Researcher: The target is the RNA polymerase sigma-B factor from Glycomyces, or possibly one domain of it. Sigma factors guide bacterial RNA polymerase to promoters. The binder is a nanobody. Both are numbered sequentially along the chains shown.

Target sequence: MLVQHLPVPSTPTRADEFTPLLAQLQGLADGDPRAGLVREEVVIAAVPLLHHIAYRFTGRGLPQDQLLEIAAAALNAAVDRFTQARSGDFLAYAVPRIADELRRRCHTES

Starting binder: QVQLVESGGGLVQPGGSLRLSCVASGFISSSTIMNWFRQAPGKEREFVAGVYRGVPGTYYADSVKGRFTVSRDDAKNTVYLQMNSLKPEDTGVYYCKRFDFVTLRSLWGQGTQVTVSS

Here is the predicted structure of the unmutated complex.
């Protein structure tokens, strides 16, 4: 079970930070050069979450730098899928998918 | 072209201090995170500390919290790792790593040796 609410003192208020950014990203046309800047802000806001989730997979055969990179890639994929056809709670969508990809990679690459 | 150059490693006794520097030559975008990793002989590389533009801006492995402080000087494109109360288990090669969250690319420095022994 993945717990978003573990006491990590640096975790920001999630709903306030992600909702406007994802709405902004969804409103940009394909290929708009501003999309990269908005995506940067989404990922920056998620860094504490990425570390938290990746930490749970320490000691399963992958080095910590690779765990963080896998988590970041999974987050970017979740952003892409979420902005294409989704509404609702981004974290509820993204967190399980990040954890699943980490689990999968630890099984196949360890 | 961005290059990462670490310096400040050396031999120190237990309880001593060292300050590592990681200088980036060339362009660094705001979409990057700068991490310190270390690797002891025969062990996997492990995360030590990192700094990025967001909040809280810094974070640490549990094994170094309270002893190490990571900081940045944007004007100099430099990241520092202040290591205090060093222990033999802190021995290893310390690497600076840049990871770009937008392009998903990473770049490693060549590393600087830290040896803590009596």
């Amino acid at each position: 079970m993945l717990v978003q609410h573990l006491p990590v003192p640096s975790t920001p208020t999630r709903a306030d930070e992600f909702t406007p950014l994802l709405a902004q990203l969804q409103g940009l046309a394909d290929g708009d050069p501003r999309a990269g800047l908005v995506r940067e802000e989404v990922v920056i806001a998620a860094v504490p979450l990425l570390h938290h989730i990746a930490y749970r997979f320490t000691g399963r055969g992958l080095p910590q730098d690779q765990l963080l990179e896998i988590a970041a890639a999974a987050l970017n994929a979740a952003v892409d899928r979420f902005t294409q056809a989704r509404s609702g709670d981004f974290l509820a969508y993204a967190v399980p998918r990040i954890a699943d990809e980490l689990r999968r990679r630890c099984h196949t690459e360890s | 072209q961005v290059q990462l150059v670490e310096s400040g490693g050396g031999l120190v006794q237990p309880g001593g201090s060292l300050r590592l520097s990681c200088v980036a030559s060339g362009f660094i975008s705001s979409s990057t995170i700068m991490n310190w990793f270390r690797q002891a002989p025969g062990k996997e590389r492990e995360f030590v500390a990192g700094v990025y533009r967001g909040v809280p801006g810094t974070y640490y492995a549990d094994s170094v919290k309270g002893r190490f402080t990571v900081s940045r000087d944007d004007a100099k494109n430099t990241v520092y790792l202040q290591m205090n109360s060093l222990k033999p288990e802190d021995t290893g090669v310390y690497y600076c790593k840049r990871f770009d969250f937008v392009t998903l690319r990473s770049l490693w420095g060549q590393g600087t040796q830290v040896t803590v022994s009596s």

Where does the starting binder sit?

Modeller: On a mostly helical face of the target. The target offers acidic residues (E40, D65, E69), a nonpolar strip (V43, V47, A72, A73) and polar H51, Q64 and N76. In the binder, CDR3 does much of the work: K97 forms salt bridges with D65 and E69, while F99, F101 and L104 cover the nonpolar strip and its edge. CDR2 reaches V47 and H51, and framework residues F37 and F47 lie against Q64. Everything here, structures and binding outcomes alike, is computed; none of it has been measured.

Researcher: Start in CDR2 with Y to W at position 59. Y59 lies against the target's H51 and hydrogen-bonds to it. Is this replacement likely to strengthen binding?

Modeller: Yes, likely; the prediction is plainly better, and W59 joins the running best. W59 still lies against H51 but loses the hydrogen bond, and the whole pose shifts. The larger aromatic surface may make up for the lost bond.

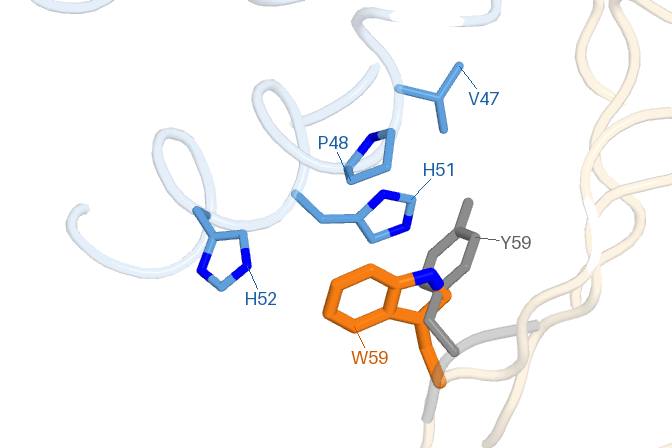
Y59W in close-up, with the old side chain gray, the new one orange and target residues V47, P48, H51 and H52 blue. Here and below, any dashes link polar atoms that lie close in one sampled model; some don't hold up in repeat predictions, and the text doesn't count them.

Researcher: Next, CDR3: F to N at position 99. F99 rests against the target's E69 and A72. Is the replacement harmful or helpful?

Modeller: Harmful, apparently, and by a large margin, so F99 stays. The model no longer settles on a reliable placement for the binder. N99 is smaller and polar, so it probably cannot replace the ring's nonpolar contact with A72.

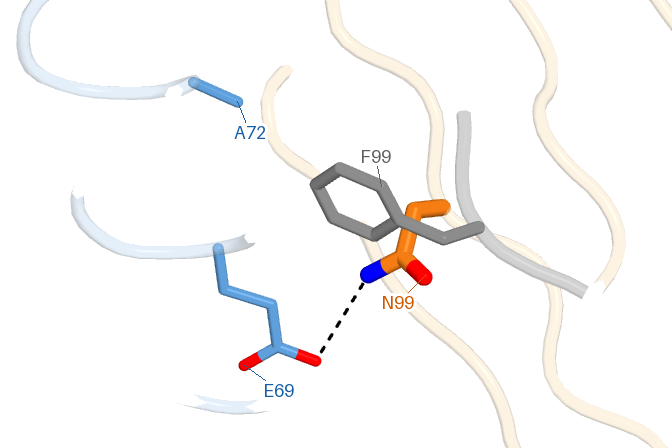
F99N in close-up, with target residues E69 and A72.

Researcher: What about F to Y at position 99, which keeps a ring against E69 and A72? Does it reduce how well the binder is predicted to hold onto the target?

Modeller: Yes, the predicted hold is reduced, plainly though not drastically, and F99 stays. Y99 touches the same two target residues, but the pose shifts. The contacts alone don't explain the loss; the added polar hydroxyl may fit poorly here.

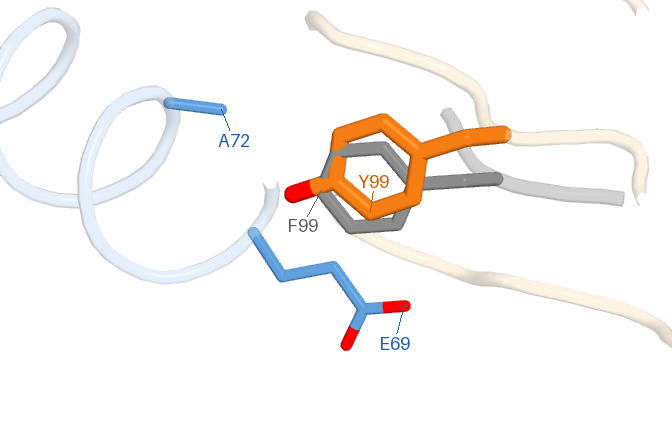
F99Y in close-up, with target residues E69 and A72.

Researcher: Then F to L at position 99, nonpolar but without the ring, in place of the same contacts with E69 and A72. True or false: it strengthens predicted binding to the target.

Modeller: False; predicted binding gets much weaker, and F99 stays. No dependable pose emerges. Since L99 is still nonpolar, the aromatic ring itself seems to matter.

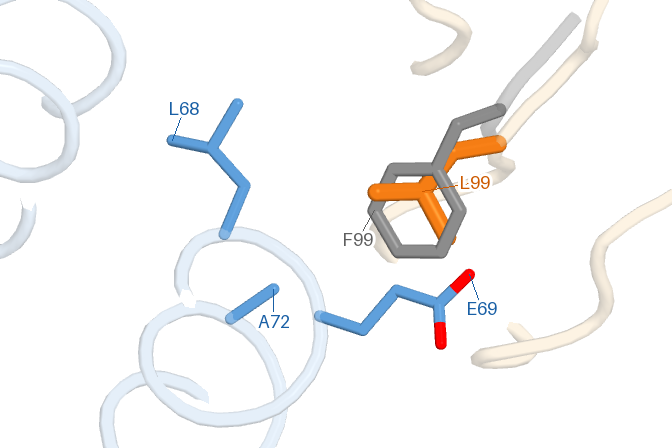
F99L in close-up, with target residues L68, E69 and A72.

Researcher: Further along CDR3, take S to H at position 106. S106 makes only marginal contact with the target's E69. Is the replacement likely to strengthen binding?

Modeller: No, it probably weakens it, and badly; S106 stays. The pose shifts, and H106 finds no lasting contact on the target. The larger side chain may not fit where a small serine did.

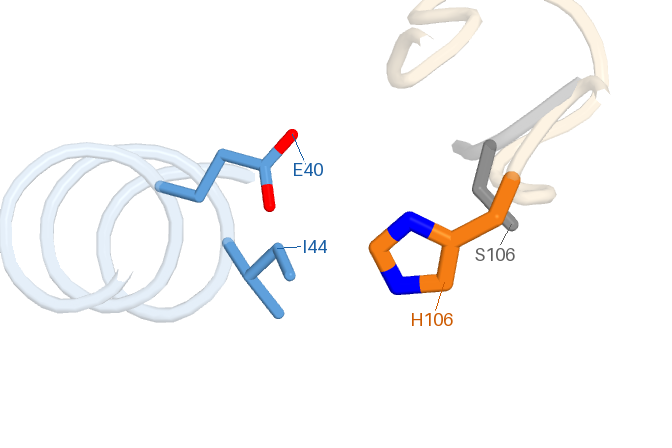
S106H in close-up, the old binder laid onto the new pose, with target residues E40 and I44.

Researcher: Back to CDR2, for Y to V at position 52. Y52 sits against the target's V47. Harmful or helpful?

Modeller: Harmful, apparently, with a large predicted loss, so the running best keeps Y52. The binder's placement becomes unreliable. V52 is nonpolar like V47, but it is much smaller than tyrosine and has no ring, so it probably covers less of the target.

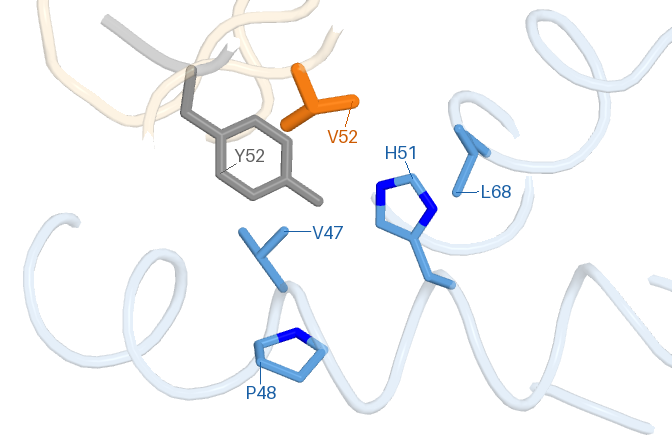
Y52V in close-up, with target residues V47, P48, H51 and L68.

Researcher: K to R at position 97 keeps the positive charge. K97, in CDR3, has salt bridges to the target's D65 and E69. Does the replacement reduce the predicted hold on the target?

Modeller: Yes, the predicted hold is reduced, and heavily; K97 stays. The model finds no trustworthy pose. Charge is conserved, so charge alone can't be the explanation; arginine's bulkier head group may not suit the space.

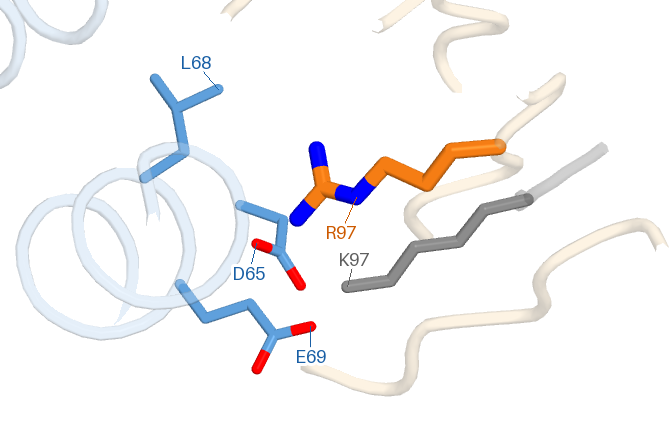
K97R in close-up, with target residues D65, L68 and E69.

Researcher: Position 99 again, now F to R. F99 still contacts E69 and A72, and an arginine could in principle pair with the acidic E69. True or false: the replacement strengthens predicted binding.

Modeller: False; predicted binding gets far weaker, and F99 remains. Again the pose can't be trusted. Any attraction to E69 evidently doesn't compensate in the model, perhaps because a charged side chain suits the neighbouring A72 poorly.

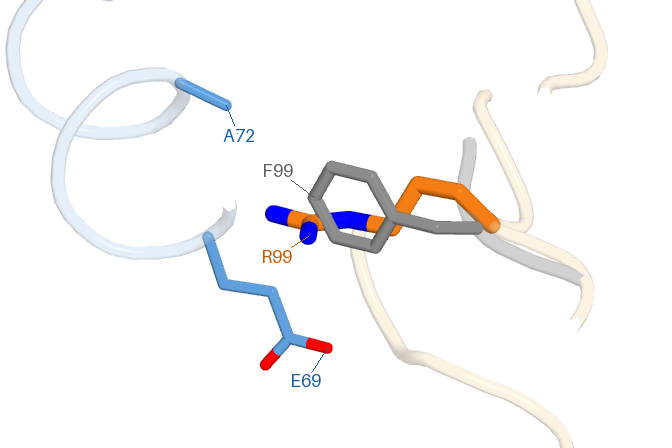
F99R in close-up, the variant laid onto the earlier design's pose, with target residues E69 and A72.

Researcher: In CDR1, consider N to S at position 35. N35 has no lasting contact with the target. Is the replacement likely to strengthen binding?

Modeller: No, probably neutral; N35 is kept. S35 doesn't touch the target steadily either, which fits the lack of any predicted change.

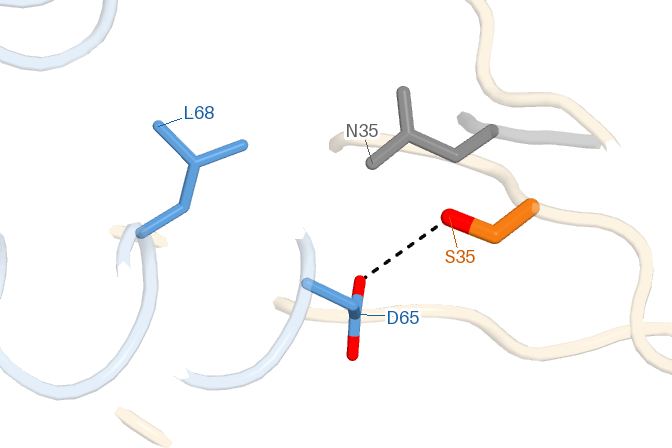
N35S in close-up, with target residues D65 and L68.

Researcher: F to P at position 101, in the middle of CDR3. F101 covers the target's V47, L50 and A72, and its backbone hydrogen-bonds to N76. Is the replacement harmful or helpful?

Modeller: Harmful, apparently, and severely; F101 stays. The predicted placement falls apart. Proline is smaller and restricts the backbone, which probably suits neither the nonpolar contact nor the backbone bond to N76.

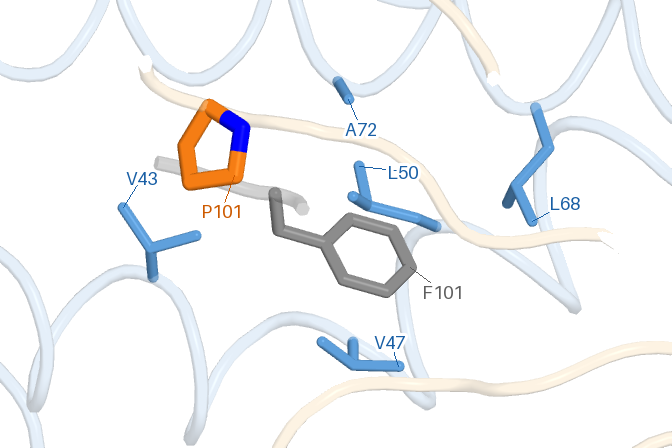
F101P in close-up, the variant laid onto the earlier design's pose, with target residues V43, V47, L50, L68 and A72.

Researcher: S to E at position 106, where serine only grazes the target's E69. Does that reduce the predicted hold?

Modeller: Yes, the predicted hold is greatly reduced, so S106 stays. No credible pose survives. A negative charge beside the acidic E69 would be expected to repel it, and E106, like the histidine tried earlier, is larger than serine.

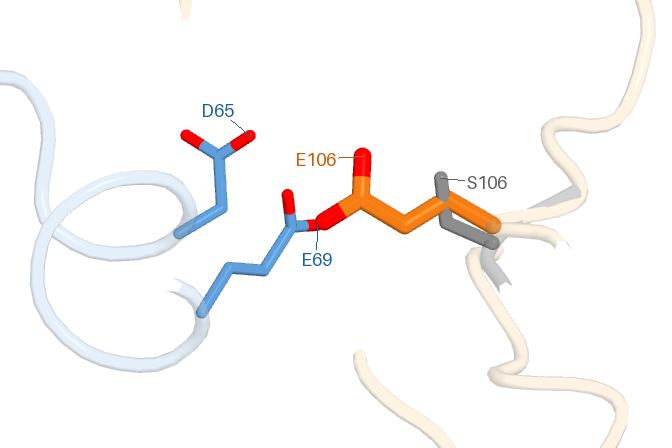
S106E in close-up, the variant laid onto the earlier design's pose, with target residues D65 and E69.

Researcher: Position 52 once more, Y to H this time. Y52 still rests on the target's V47. True or false: the replacement strengthens predicted binding.

Modeller: True, predicted binding plainly improves, and H52 enters the running best beside W59. H52 keeps the contact with V47 and adds both contact and a hydrogen bond with the target's H51. The binder's V55 also comes to rest on V47. Histidine can offer a ring and a polar group together, which seems to suit this pair of target residues.

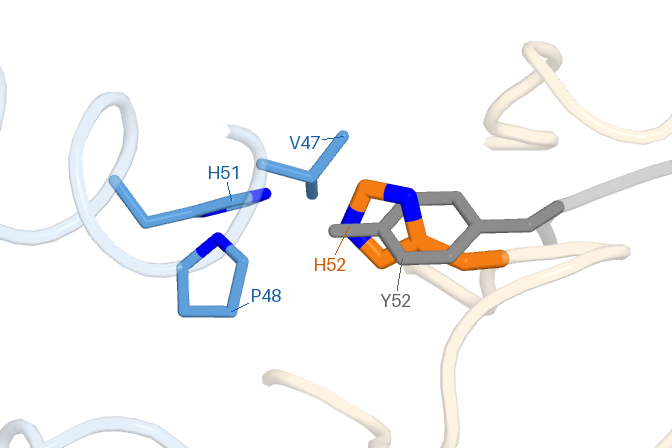
Y52H in close-up, with target residues V47, P48 and H51.

Researcher: With H52 in place, revisit F to N at position 99. F99 contacts E69 and A72 as before. Is it likely to strengthen binding now?

Modeller: No, it probably weakens it, again by a large margin, and F99 is retained. The binder has no dependable placement with N99. The change at position 52 doesn't rescue it, consistent with a need for a nonpolar ring.

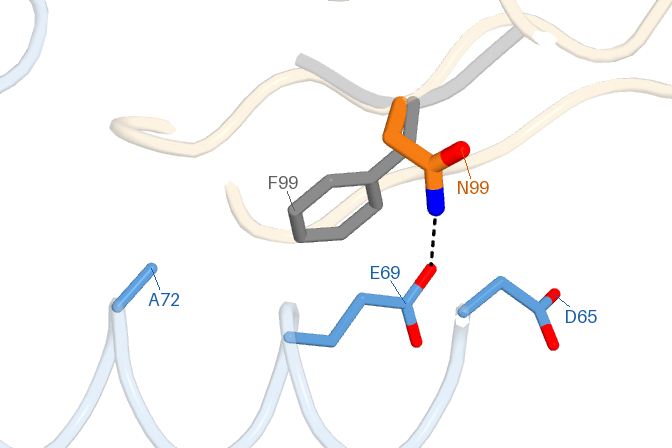
F99N, tested alongside H52, in close-up with target residues D65, E69 and A72.

Researcher: F to L at position 101. F101 now covers the target's V43, V47, L50, L68 and A72, with its backbone bonded to N76. Harmful or helpful?

Modeller: Helpful, apparently, and plainly so; L101 joins the running best. Yet L101 itself touches only V43, while keeping the backbone bond to N76. The pose shifts: the binder's I33 gains L68, K97 loses its salt bridge with D65, and F99 loses A72. The contact list doesn't really explain the gain; a smaller nonpolar side chain may simply let the binder settle better.

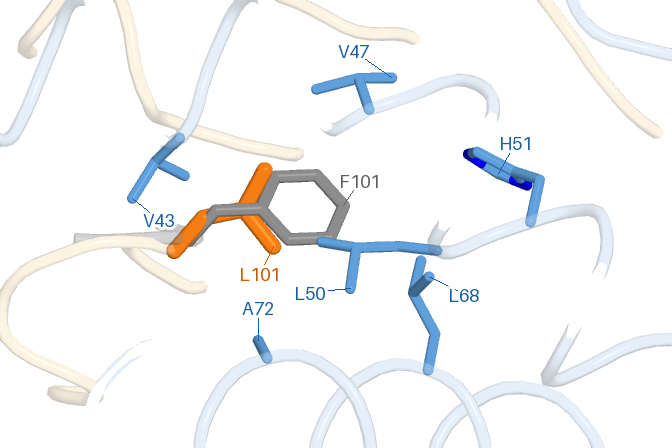
F101L in close-up, with target residues V43, V47, L50, H51, L68 and A72.

Researcher: In CDR2, G to L at position 57. G57 has only a fleeting contact with the target's L6. Does the replacement reduce the predicted hold?

Modeller: No, the predicted hold becomes plainly firmer, and L57 is carried forward. L57 now lies against the target's H51. Glycine has no side chain to offer, so the added nonpolar surface is the likely benefit.

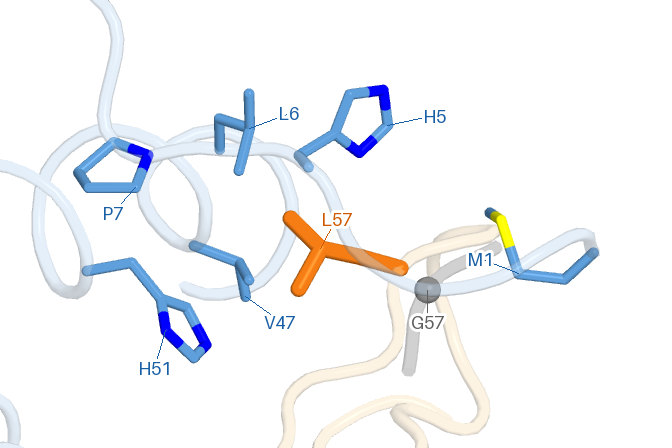
G57L in close-up, with target residues M1, H5, L6, P7, V47 and H51.

Researcher: Try W back to Y at position 59. In the running best, W59 spans the target's H51, Q64, D65 and L68. True or false: the replacement strengthens predicted binding.

Modeller: False; predicted binding is essentially unchanged, and W59 stays. Y59 keeps H51, Q64 and L68 but gives up D65, while the binder's H52 gains contact with H51. Either large aromatic seems able to serve here now, so the earlier advantage of tryptophan may depend on its surroundings.

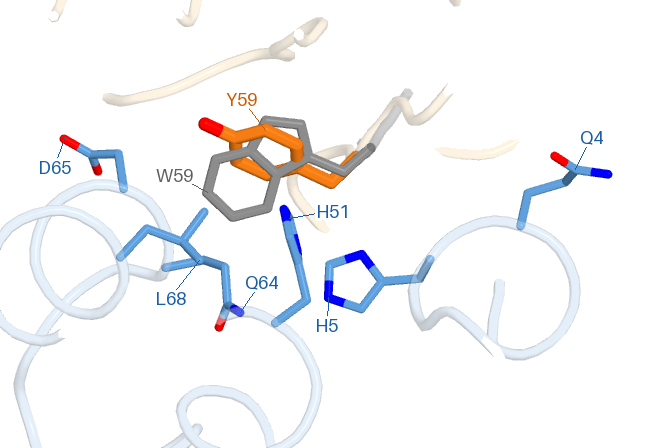
W59Y in close-up, with target residues Q4, H5, H51, Q64, D65 and L68.

Researcher: F to N at position 99, now alongside L101 and L57. F99 currently touches only E69. Is the replacement likely to strengthen binding?

Modeller: No, it probably weakens it, and greatly; F99 stays. This time N99 does contact D65 and E69, with hydrogen bonds to both. But the pose shifts, K97 trades its salt bridge with E69 for one with D65, and the binder's L104 loses A72. The new polar bonds apparently don't repay the loss of the ring and the rearrangement around it.

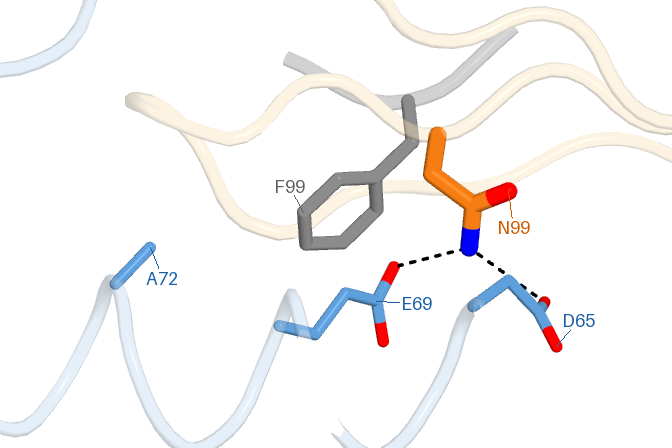
F99N, tested alongside L101 and L57, in close-up with target residues D65, E69 and A72.

Researcher: And F to L at position 99 in the same setting, where F99 rests on E69? Harmful or helpful?

Modeller: Harmful, apparently, plainly but less drastically than asparagine, so F99 stays. L99 still touches E69, but the salt bridge between the binder's K97 and E69 disappears. Leucine lacks the aromatic ring, which again looks like the relevant difference.

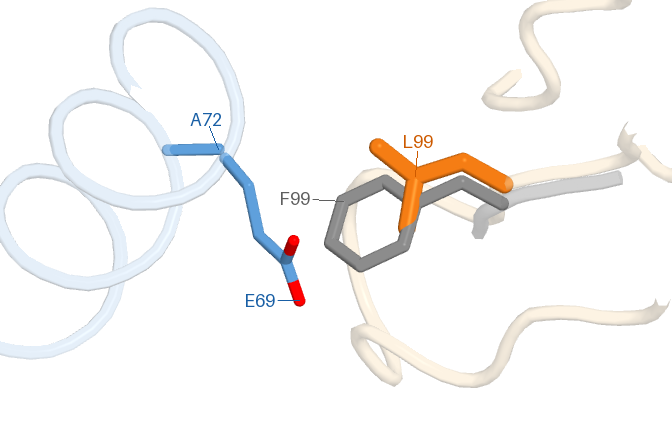
F99L, tested alongside L101 and L57, in close-up with target residues E69 and A72.

Researcher: Which design is the overall best?

Modeller: The one carrying Y52H, G57L, Y59W and F101L, predicted to be far better than the start.

Final binder: QVQLVESGGGLVQPGGSLRLSCVASGFISSSTIMNWFRQAPGKEREFVAGVHRGVPLTWYADSVKGRFTVSRDDAKNTVYLQMNSLKPEDTGVYYCKRFDLVTLRSLWGQGTQVTVSS

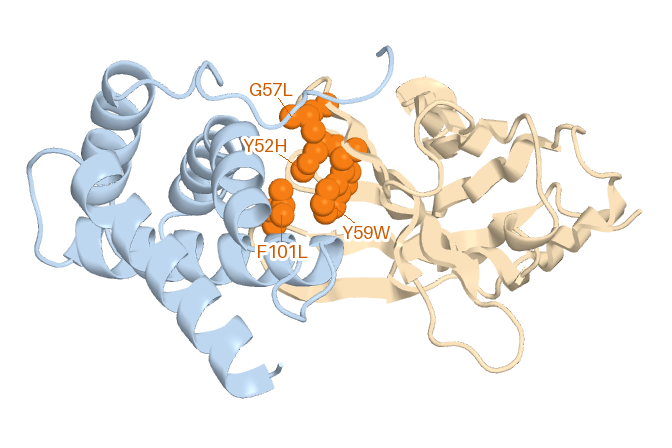
The whole final complex, target pale blue and binder pale orange, with the side chains that differ from the start shown as orange spheres.

Researcher: So what does this target want from a binder?

Modeller: The predictions favor a binder with its CDR3 on the helices and its CDR2 around V47 and H51. At position 99, keep phenylalanine: tyrosine, leucine, asparagine and arginine all score worse in the predictions, and asparagine does so even when it gains hydrogen bonds. At 97, keep lysine facing the acidic D65 and E69; arginine, tested only in an early background, isn't an equal substitute. At 101, a flexible nonpolar residue is favored, leucine over phenylalanine, though the reason is unclear; avoid proline. At 106, stay small, since histidine and glutamate both fare badly.

In CDR2, position 52 favors histidine, which can meet both V47 and H51, and a small valine should be avoided. Position 57 gains from a nonpolar leucine over glycine. Position 59 wants a large aromatic; tryptophan helps early, but tyrosine is predicted to do as well later. Position 35 makes no steady contact, and the one replacement tried there changes little. F37, F47, V102 and L104 also line the final predicted interface, but no replacement tests them, so their importance remains an inference from contacts alone.